Target, the bacterial periplasmic divalent cation tolerance protein: MSSPPPLRLLFSTCPDPASAARIAQVLVEERLAACVSRLPGVHATYRWQDVVEQAEEVLLLIKTAADRIPALQQRLCELHPFDLPELIELEVAGGLPAYLQWVYAETREEP
Starting antibody Fv, heavy chain (VH) then light chain (VL): VH: QVQLQQSGPELEKPGASVKISCKASGYNFTNSSMNWVKQSHGKSLEWIGLIRIYMDSISYNQKFRGKATLTVDKSSSTAYMDLLSLTSEDSAVYFCARKSETQRGLAYWGSGTPVTVSS VL: DIELTQSPAIMSASPGEKVTMTCSASSSLFDIHWYQQKSGTSPKRWIYDTSKLASGVPGRFSGSGSGNSYSLTISSVEAEDDATYYCQQWDKPPYTFGSGTKVEIK

Residues are numbered sequentially along each chain as shown, so antibody positions do not follow a standard antibody scheme. The structures here are computed models, and every effect on binding is an estimate drawn from them that no experiment has yet tested.

The antibody sits on a mixed surface of the target. Helical residues R22, Q25, V26, Q73, Q74, R75, C77, E78 and L79 form much of it, strand residue W48 lies at one edge, and the loop H80 to L84 completes it. In the starting model, heavy-chain R98 and K99 form salt bridges with the target's D83, while heavy-chain E101 pairs with D83 backbone to backbone and packs against W48. Heavy-chain Y54 covers C77 and L84. Light-chain F30 rests on R22, Q25 and V26, and light-chain P93 and Y95 lie against E78. Each mutant below is compared with the parent, the best design up to that point.

Mutant 1: heavy-chain R98E and S100L, light-chain Y95A

For the R98E, S100L and Y95A variant, we'd expect binding to be far weaker than the parent's. In the parent, heavy-chain R98 forms a salt bridge with the target's D83, S100 makes only slight contact with D83, and light-chain Y95 packs against E78. The mutant's model settles on no reliable arrangement, so its new contacts cannot be read. A likely contributor is R98E, which sets a negative charge facing the negative D83, though the three substitutions are not separated. The parent is unchanged.

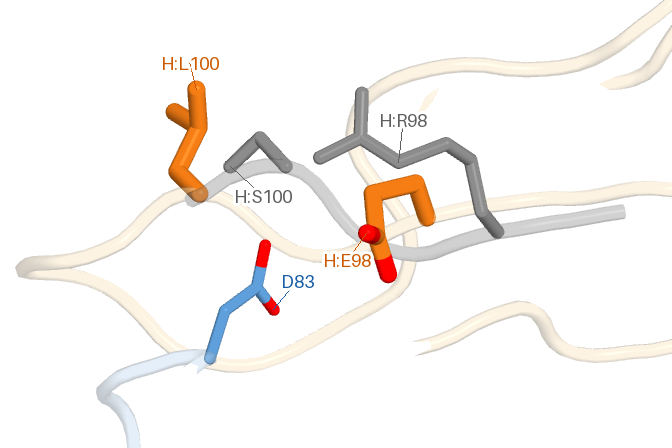
Heavy-chain R98E and S100L near target D83, with the old side chains in gray, the new ones in orange and the target residue in blue. Throughout, dashed lines are the polar contacts of just the one model drawn; the text counts only contacts that most of the models share.

Mutant 2: heavy-chain E101D

Here's the takeaway for E101D: predicted binding improves. Heavy-chain E101 packs on the target's W48 and shares a backbone-to-backbone hydrogen bond with D83. D101 keeps both contacts, although its acid now lies near the like-charged D83. The backbone of heavy-chain S33 gains a hydrogen bond to D83, while light-chain Y95 loses its packing on E78. Aspartate is one carbon shorter than glutamate, which perhaps lets the loop sit slightly better, but the contacts only partly explain the gain. As the sole change, E101D earns the credit, and this mutant becomes the parent.

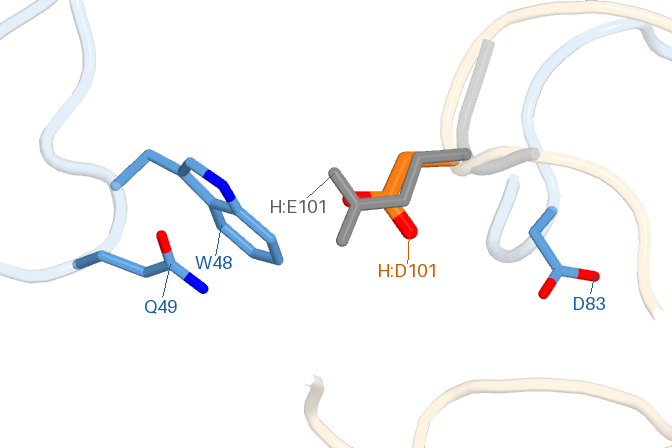
Heavy-chain E101D beside target residues W48, Q49 and D83.

Mutant 3: heavy-chain R104I, light-chain F30Y and D31W

Should R104I, F30Y and D31W be adopted, the target is predicted to be held far more weakly. All three positions lie close to the target's R22. Heavy-chain R104 packs on R22 and P81 despite the like charge, light-chain F30 packs on R22 and V26, and light-chain D31 forms a salt bridge with R22. No dependable pose emerges for the mutant. Replacing D31 with tryptophan removes the negative charge that pairs with R22, a plausible part of the loss, but the effects cannot be divided among the three. The parent stays.

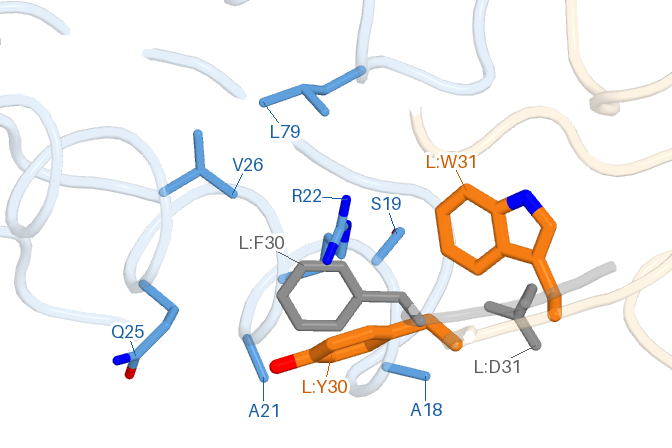
Light-chain F30Y and D31W among target residues including R22, Q25 and V26.

Mutant 4: heavy-chain S32A, light-chain F30L and Y95S

With S32A, F30L and Y95S in place, predicted binding falls. Heavy-chain S32 only grazes the target's D83, and alanine does the same. Light-chain F30 packs on R22 and V26, whereas L30 keeps only R22. Light-chain Y95 touches E78 lightly, and S95 has no lasting contact. Nearby, light-chain P93 shifts its packing from E78 to R75, and heavy-chain K99 no longer packs on D83. The smaller light-chain side chains probably cover less of the surface, though the trial does not say which matters more. The parent is retained.

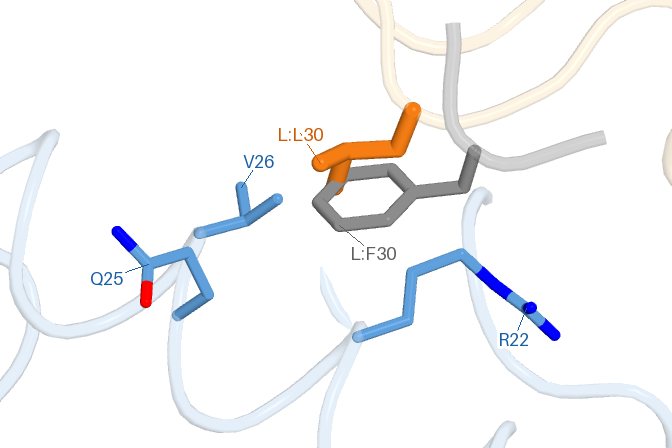
Light-chain F30L facing target residues R22, Q25 and V26.

Mutant 5: heavy-chain S32I, S59L and D101L

Here's my read on S32I, S59L and D101L: probably a large loss in affinity. In the parent, heavy-chain S32 and S59 make only light contact with the target's D83 and Q74, while D101 packs on W48 and pairs with D83 through the backbone. The mutant yields no trustworthy pose. All three substitutions put greasy side chains where polar ones stood, which may suit the polar D83 and Q74 poorly, but no single one can be blamed. The parent carries forward.

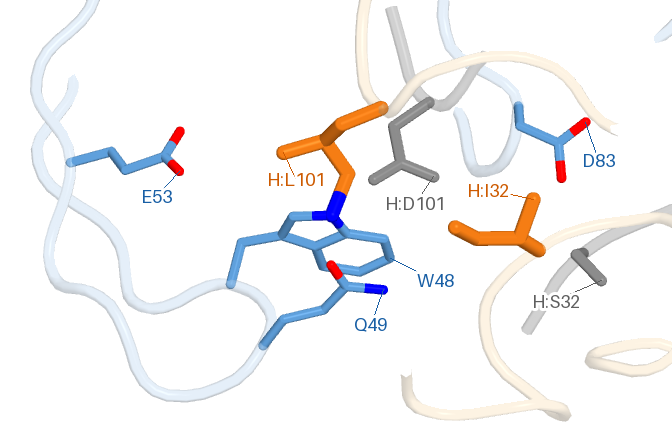
Heavy-chain D101L and S32I near target residues W48, Q49, E53 and D83.

Mutant 6: heavy-chain Y54V, S100H and D101L

For the Y54V, S100H and D101L variant, we'd expect binding to be far weaker than the parent's. Heavy-chain Y54 packs on the target's C77, L84 and P85, and its side chain hydrogen-bonds to the backbone of D83. S100 makes slight contact with P81 and D83, and D101 holds its place by W48 and D83. Again the model gives no pose worth reading. Valine is much smaller than tyrosine and has no hydroxyl, so Y54V plausibly gives up both packing and the hydrogen bond, but D101L and S100H change alongside it. The parent does not move.

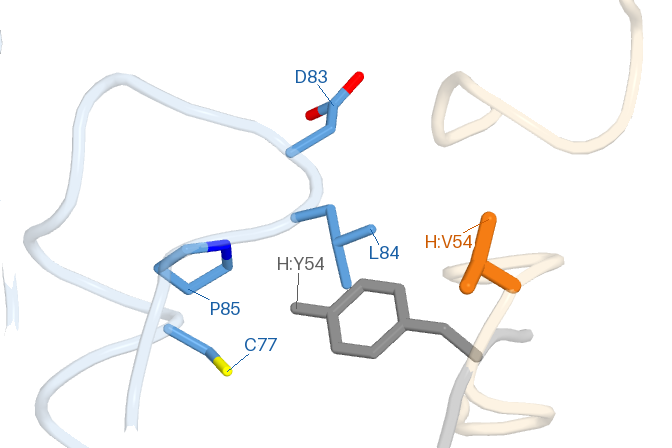
Heavy-chain Y54V near target residues C77, D83, L84 and P85.

Mutant 7: heavy-chain T30G and R52I, light-chain Y95F

Here's the takeaway for T30G, R52I and Y95F: predicted binding improves by a large margin. Heavy-chain position 30 has no steady contact before or after. Heavy-chain R52 packs on the target's C77, and I52 touches C77 and Q74 only lightly. Light-chain Y95 grazes E78, whereas F95 packs on it. Elsewhere, heavy-chain S57 gains a hydrogen bond to Q74, heavy-chain K99 a salt bridge with D83, and the light-chain W90 side chain a hydrogen bond to the backbone of E78. In exchange, S33 loses its hydrogen bonds to D83. Removing R52's charge close to the target's R75 region may help, but the gain belongs to the set. This mutant is the new parent.

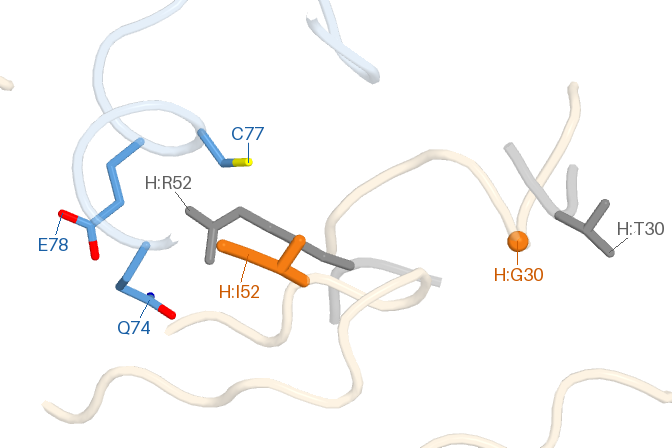
Heavy-chain R52I and T30G near target residues Q74, C77 and E78.

Mutant 8: heavy-chain N31G and M55I, light-chain F95Y

Should N31G, M55I and F95Y be adopted, the target is predicted to be held about equally tightly. Heavy-chain N31 packs on the target's L84, and G31 only brushes L84 and D83. Position 55 packs on Q73 as either methionine or isoleucine. Light-chain Y95 still packs on E78 and adds hydrogen bonds to E78 and R75. Heavy-chain S32 gains a hydrogen bond to D83, yet K99 loses its salt bridge there. Gains and losses seem to offset each other, and the parent stays as it was.

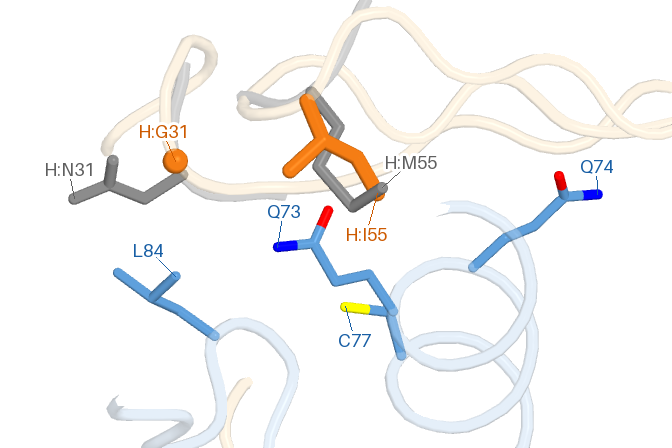
Heavy-chain M55I and N31G near target residues Q73, Q74, C77 and L84.

Mutant 9: heavy-chain S32T, T102E and R104I

With S32T, T102E and R104I in place, predicted binding falls steeply. Heavy-chain T32 packs on the target's D83, where S32 only grazes it, and position 102 packs on F82 as threonine or glutamate. Heavy-chain R104 packs on R22 and P81, but I104 keeps only P81. The loss of R104's longer reach to R22 may contribute. Even so, most contacts survive, and new ones appear from heavy-chain K99 to the backbone of F82 and from light-chain D31 to R22, so the contacts do not account for so large a drop. The parent is kept.

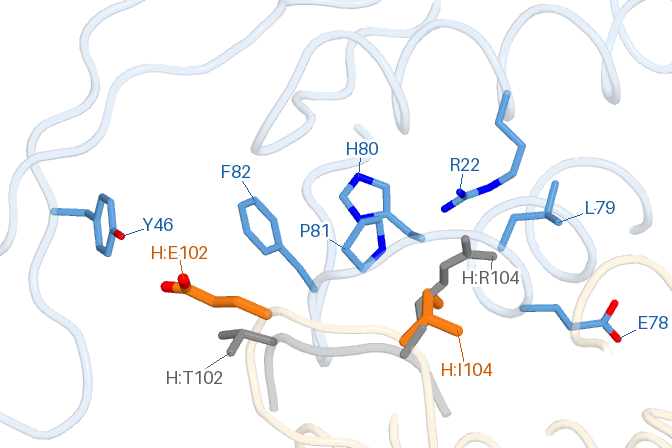
Heavy-chain R104I and T102E among target residues including R22, P81 and F82.

Mutant 10: heavy-chain Y54F, M55L and S59R

Here's my read on Y54F, M55L and S59R: probably a gain in affinity. Heavy-chain F54 keeps the packing on the target's C77 and L84 but gives up the tyrosine's hydrogen bond to the backbone of D83. L55 packs on Q73 as M55 did. S59 barely meets Q74 and E78, whereas R59 packs on E78 and forms a salt bridge with it, although R75, also positive, is close by. The new opposite-charge pairing is the clearest candidate for the gain, but the three substitutions arrive together. This mutant becomes the parent.

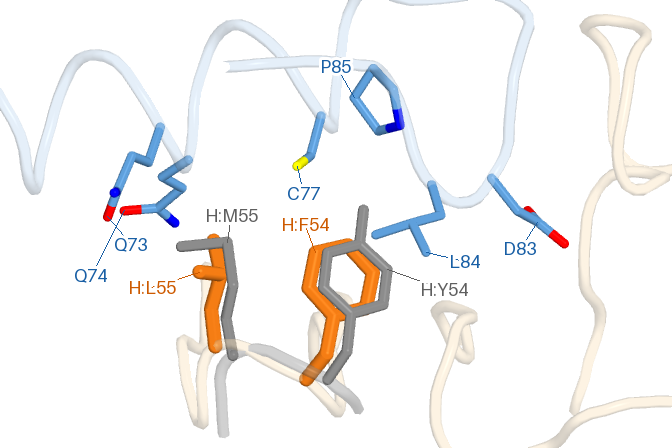
Heavy-chain Y54F and M55L near target residues including Q73, C77, D83 and L84.

Mutant 11: heavy-chain I58N

For the I58N variant, we'd expect binding to be on par with the parent's. Heavy-chain I58 barely meets the target's Q74, and N58 does no more. A side chain with so little contact probably has little influence, whether greasy or polar. The parent is unchanged.

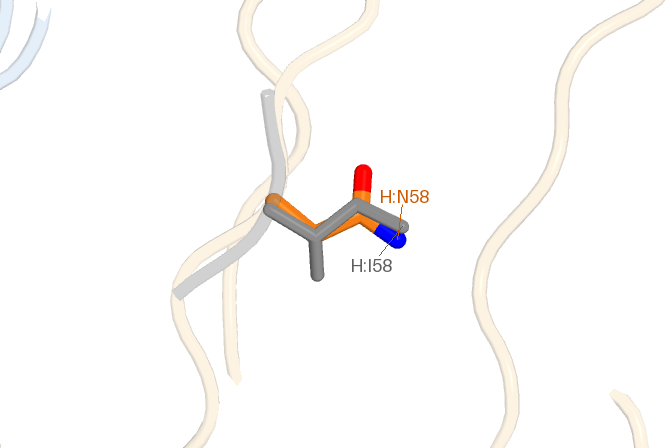
Heavy-chain I58N, with no target residue close enough to be drawn.

Mutant 12: light-chain F95R

Here's the takeaway for F95R: predicted binding holds steady. Light-chain F95 packs on the target's E78, and the R95 side chain instead hydrogen-bonds to the backbone of E78. The light-chain W90 side chain loses its own hydrogen bond to that backbone, while the backbone of heavy-chain I58 gains one to Q74. One kind of contact appears to replace another at little net cost. The parent remains.

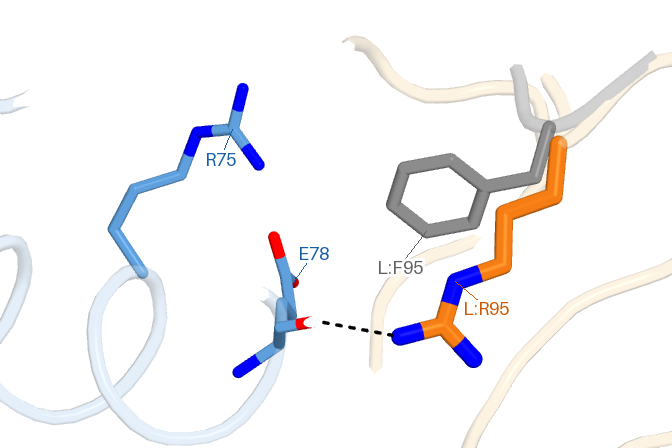
Light-chain F95R near target residues R75 and E78.

Mutant 13: heavy-chain S32R and S57N, light-chain F30M

Should S32R, S57N and F30M be adopted, the target is predicted to be held more weakly. Heavy-chain R32 packs on the target's D83, which S32 only grazes, and N57 keeps the hydrogen bond to Q74 made by S57. Light-chain F30 packs on R22 and Q25, and M30 on R22 and V26. Heavy-chain K99 now packs on D83 but loses its salt bridge there, perhaps because R32 brings a second positive charge to the same acid. The parent is not replaced.

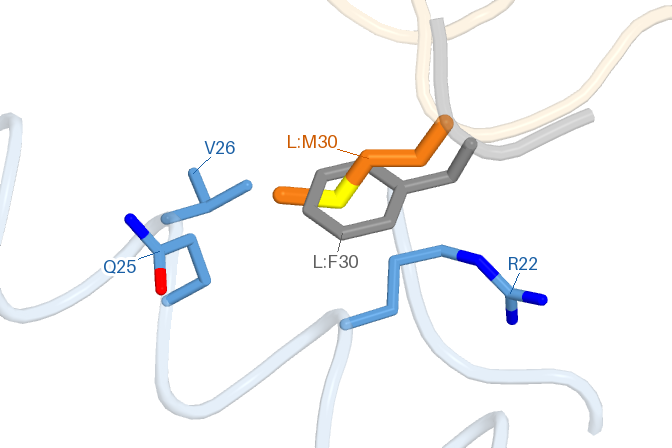
Light-chain F30M near target residues R22, Q25 and V26.

Mutant 14: heavy-chain F54N, L55N and R104Y

With F54N, L55N and R104Y in place, predicted binding falls sharply. Heavy-chain F54 packs on the target's C77 and L84 and L55 on Q73, but both asparagines make only faint contact. Y104 packs on L79, H80 and P81 and hydrogen-bonds to the backbone of L79, yet it leaves R22, and heavy-chain Q103 loses its backbone pairing with P81. Small polar side chains probably cover C77 and L84 poorly, though R104Y may share the blame. The parent stands.

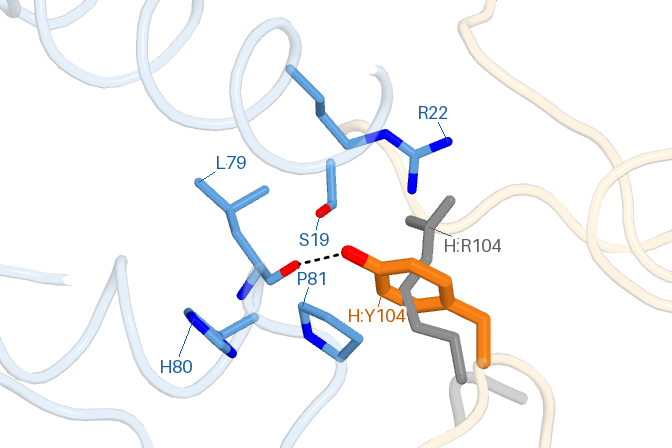
Heavy-chain R104Y among target residues including R22, L79, H80 and P81.

Mutant 15: heavy-chain F54G and S100A, light-chain F30W

Here's my read on F54G, S100A and F30W: probably a loss in affinity. Heavy-chain G54 has no side chain to replace F54's packing on the target's C77 and L84, a likely source of the loss. Position 100 makes the same slight contact with P81 and D83 as serine or alanine. Light-chain W30 packs on A21, R22 and Q25, reaching slightly further than F30, and light-chain D91 gains a salt bridge with R22. Those additions do not rescue the set, and the parent is retained.

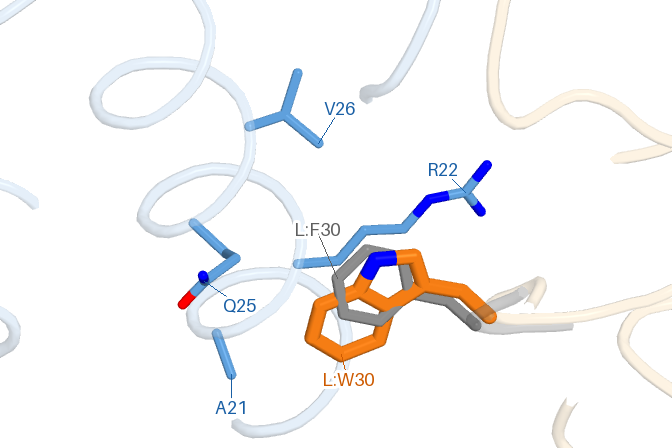
Light-chain F30W near target residues A21, R22, Q25 and V26.

Mutant 16: heavy-chain R98W and D101K, light-chain F30Q

For the R98W, D101K and F30Q variant, we'd expect binding to be far weaker than the parent's. Heavy-chain R98 forms a salt bridge with the target's D83, and W98 finds no steady partner. K101 packs on W48 but loses the backbone pairing with D83. Light-chain Q30 drops F30's packing on R22 and Q25. Losing the charge pairing at D83 probably hurts, though all three positions give something up. The parent is unchanged.

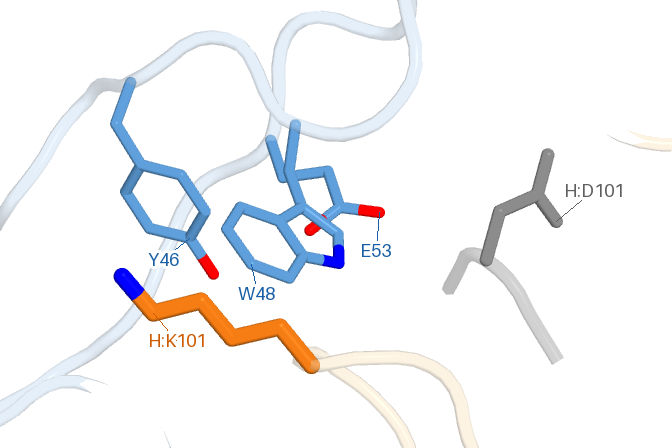
Heavy-chain D101K near target residues Y46, W48 and E53, with the old binder laid onto the new pose.

What this target wants from a binder

The best design overall is mutant 10, which carries heavy-chain T30G, R52I, Y54F, M55L, S59R and E101D with light-chain Y95F. Its binding is predicted to be far stronger than the starting antibody's.

Final antibody Fv, heavy chain then light chain: VH: QVQLQQSGPELEKPGASVKISCKASGYNFGNSSMNWVKQSHGKSLEWIGLIIIFLDSIRYNQKFRGKATLTVDKSSSTAYMDLLSLTSEDSAVYFCARKSDTQRGLAYWGSGTPVTVSS VL: DIELTQSPAIMSASPGEKVTMTCSASSSLFDIHWYQQKSGTSPKRWIYDTSKLASGVPGRFSGSGSGNSYSLTISSVEAEDDATYYCQQWDKPPFTFGSGTKVEIK

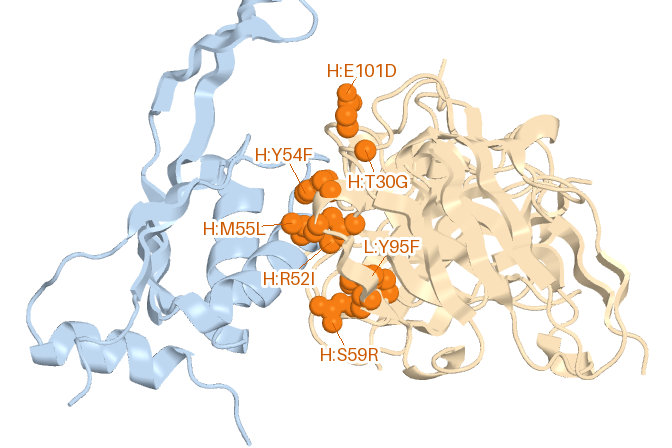
The whole final complex, with the target in pale blue, the binder in pale orange and the side chains that differ from the start as orange spheres.

The predictions favor positive charge facing the target's D83. Heavy-chain R98 and K99 supply it, and both replacements of R98, glutamate and tryptophan, occur in mutants that fare far worse. Beside them, position 101 favors a short acid: E101D helps on its own, while leucine and lysine appear only in sets that fail badly.

Over C77 and L84, heavy-chain position 54 favors a broad aromatic ring. Phenylalanine belongs to an improved set, whereas valine, asparagine and glycine all appear in weaker ones. Next to it, position 55 accepts methionine, isoleucine or leucine against Q73, and asparagine occurs only in a poor set. Arginine at position 59 offers E78 an opposite charge, a promising feature that is not tested alone.

Near R22, keeping heavy-chain R104 and light-chain F30 is the safer choice. Isoleucine and tyrosine at 104, and tyrosine, leucine, methionine, tryptophan and glutamine at 30, all sit in losing sets, although other changes accompany each one. Light-chain position 95 is more forgiving: phenylalanine, tyrosine and arginine all serve against E78, while alanine and serine appear only in weaker mutants. Heavy-chain position 58 matters little.

The things to avoid, then, are negative charge in place of R98, small side chains at position 54, and greasy or positive replacements at position 101. Where substitutions were made together, these remain leanings to test one at a time.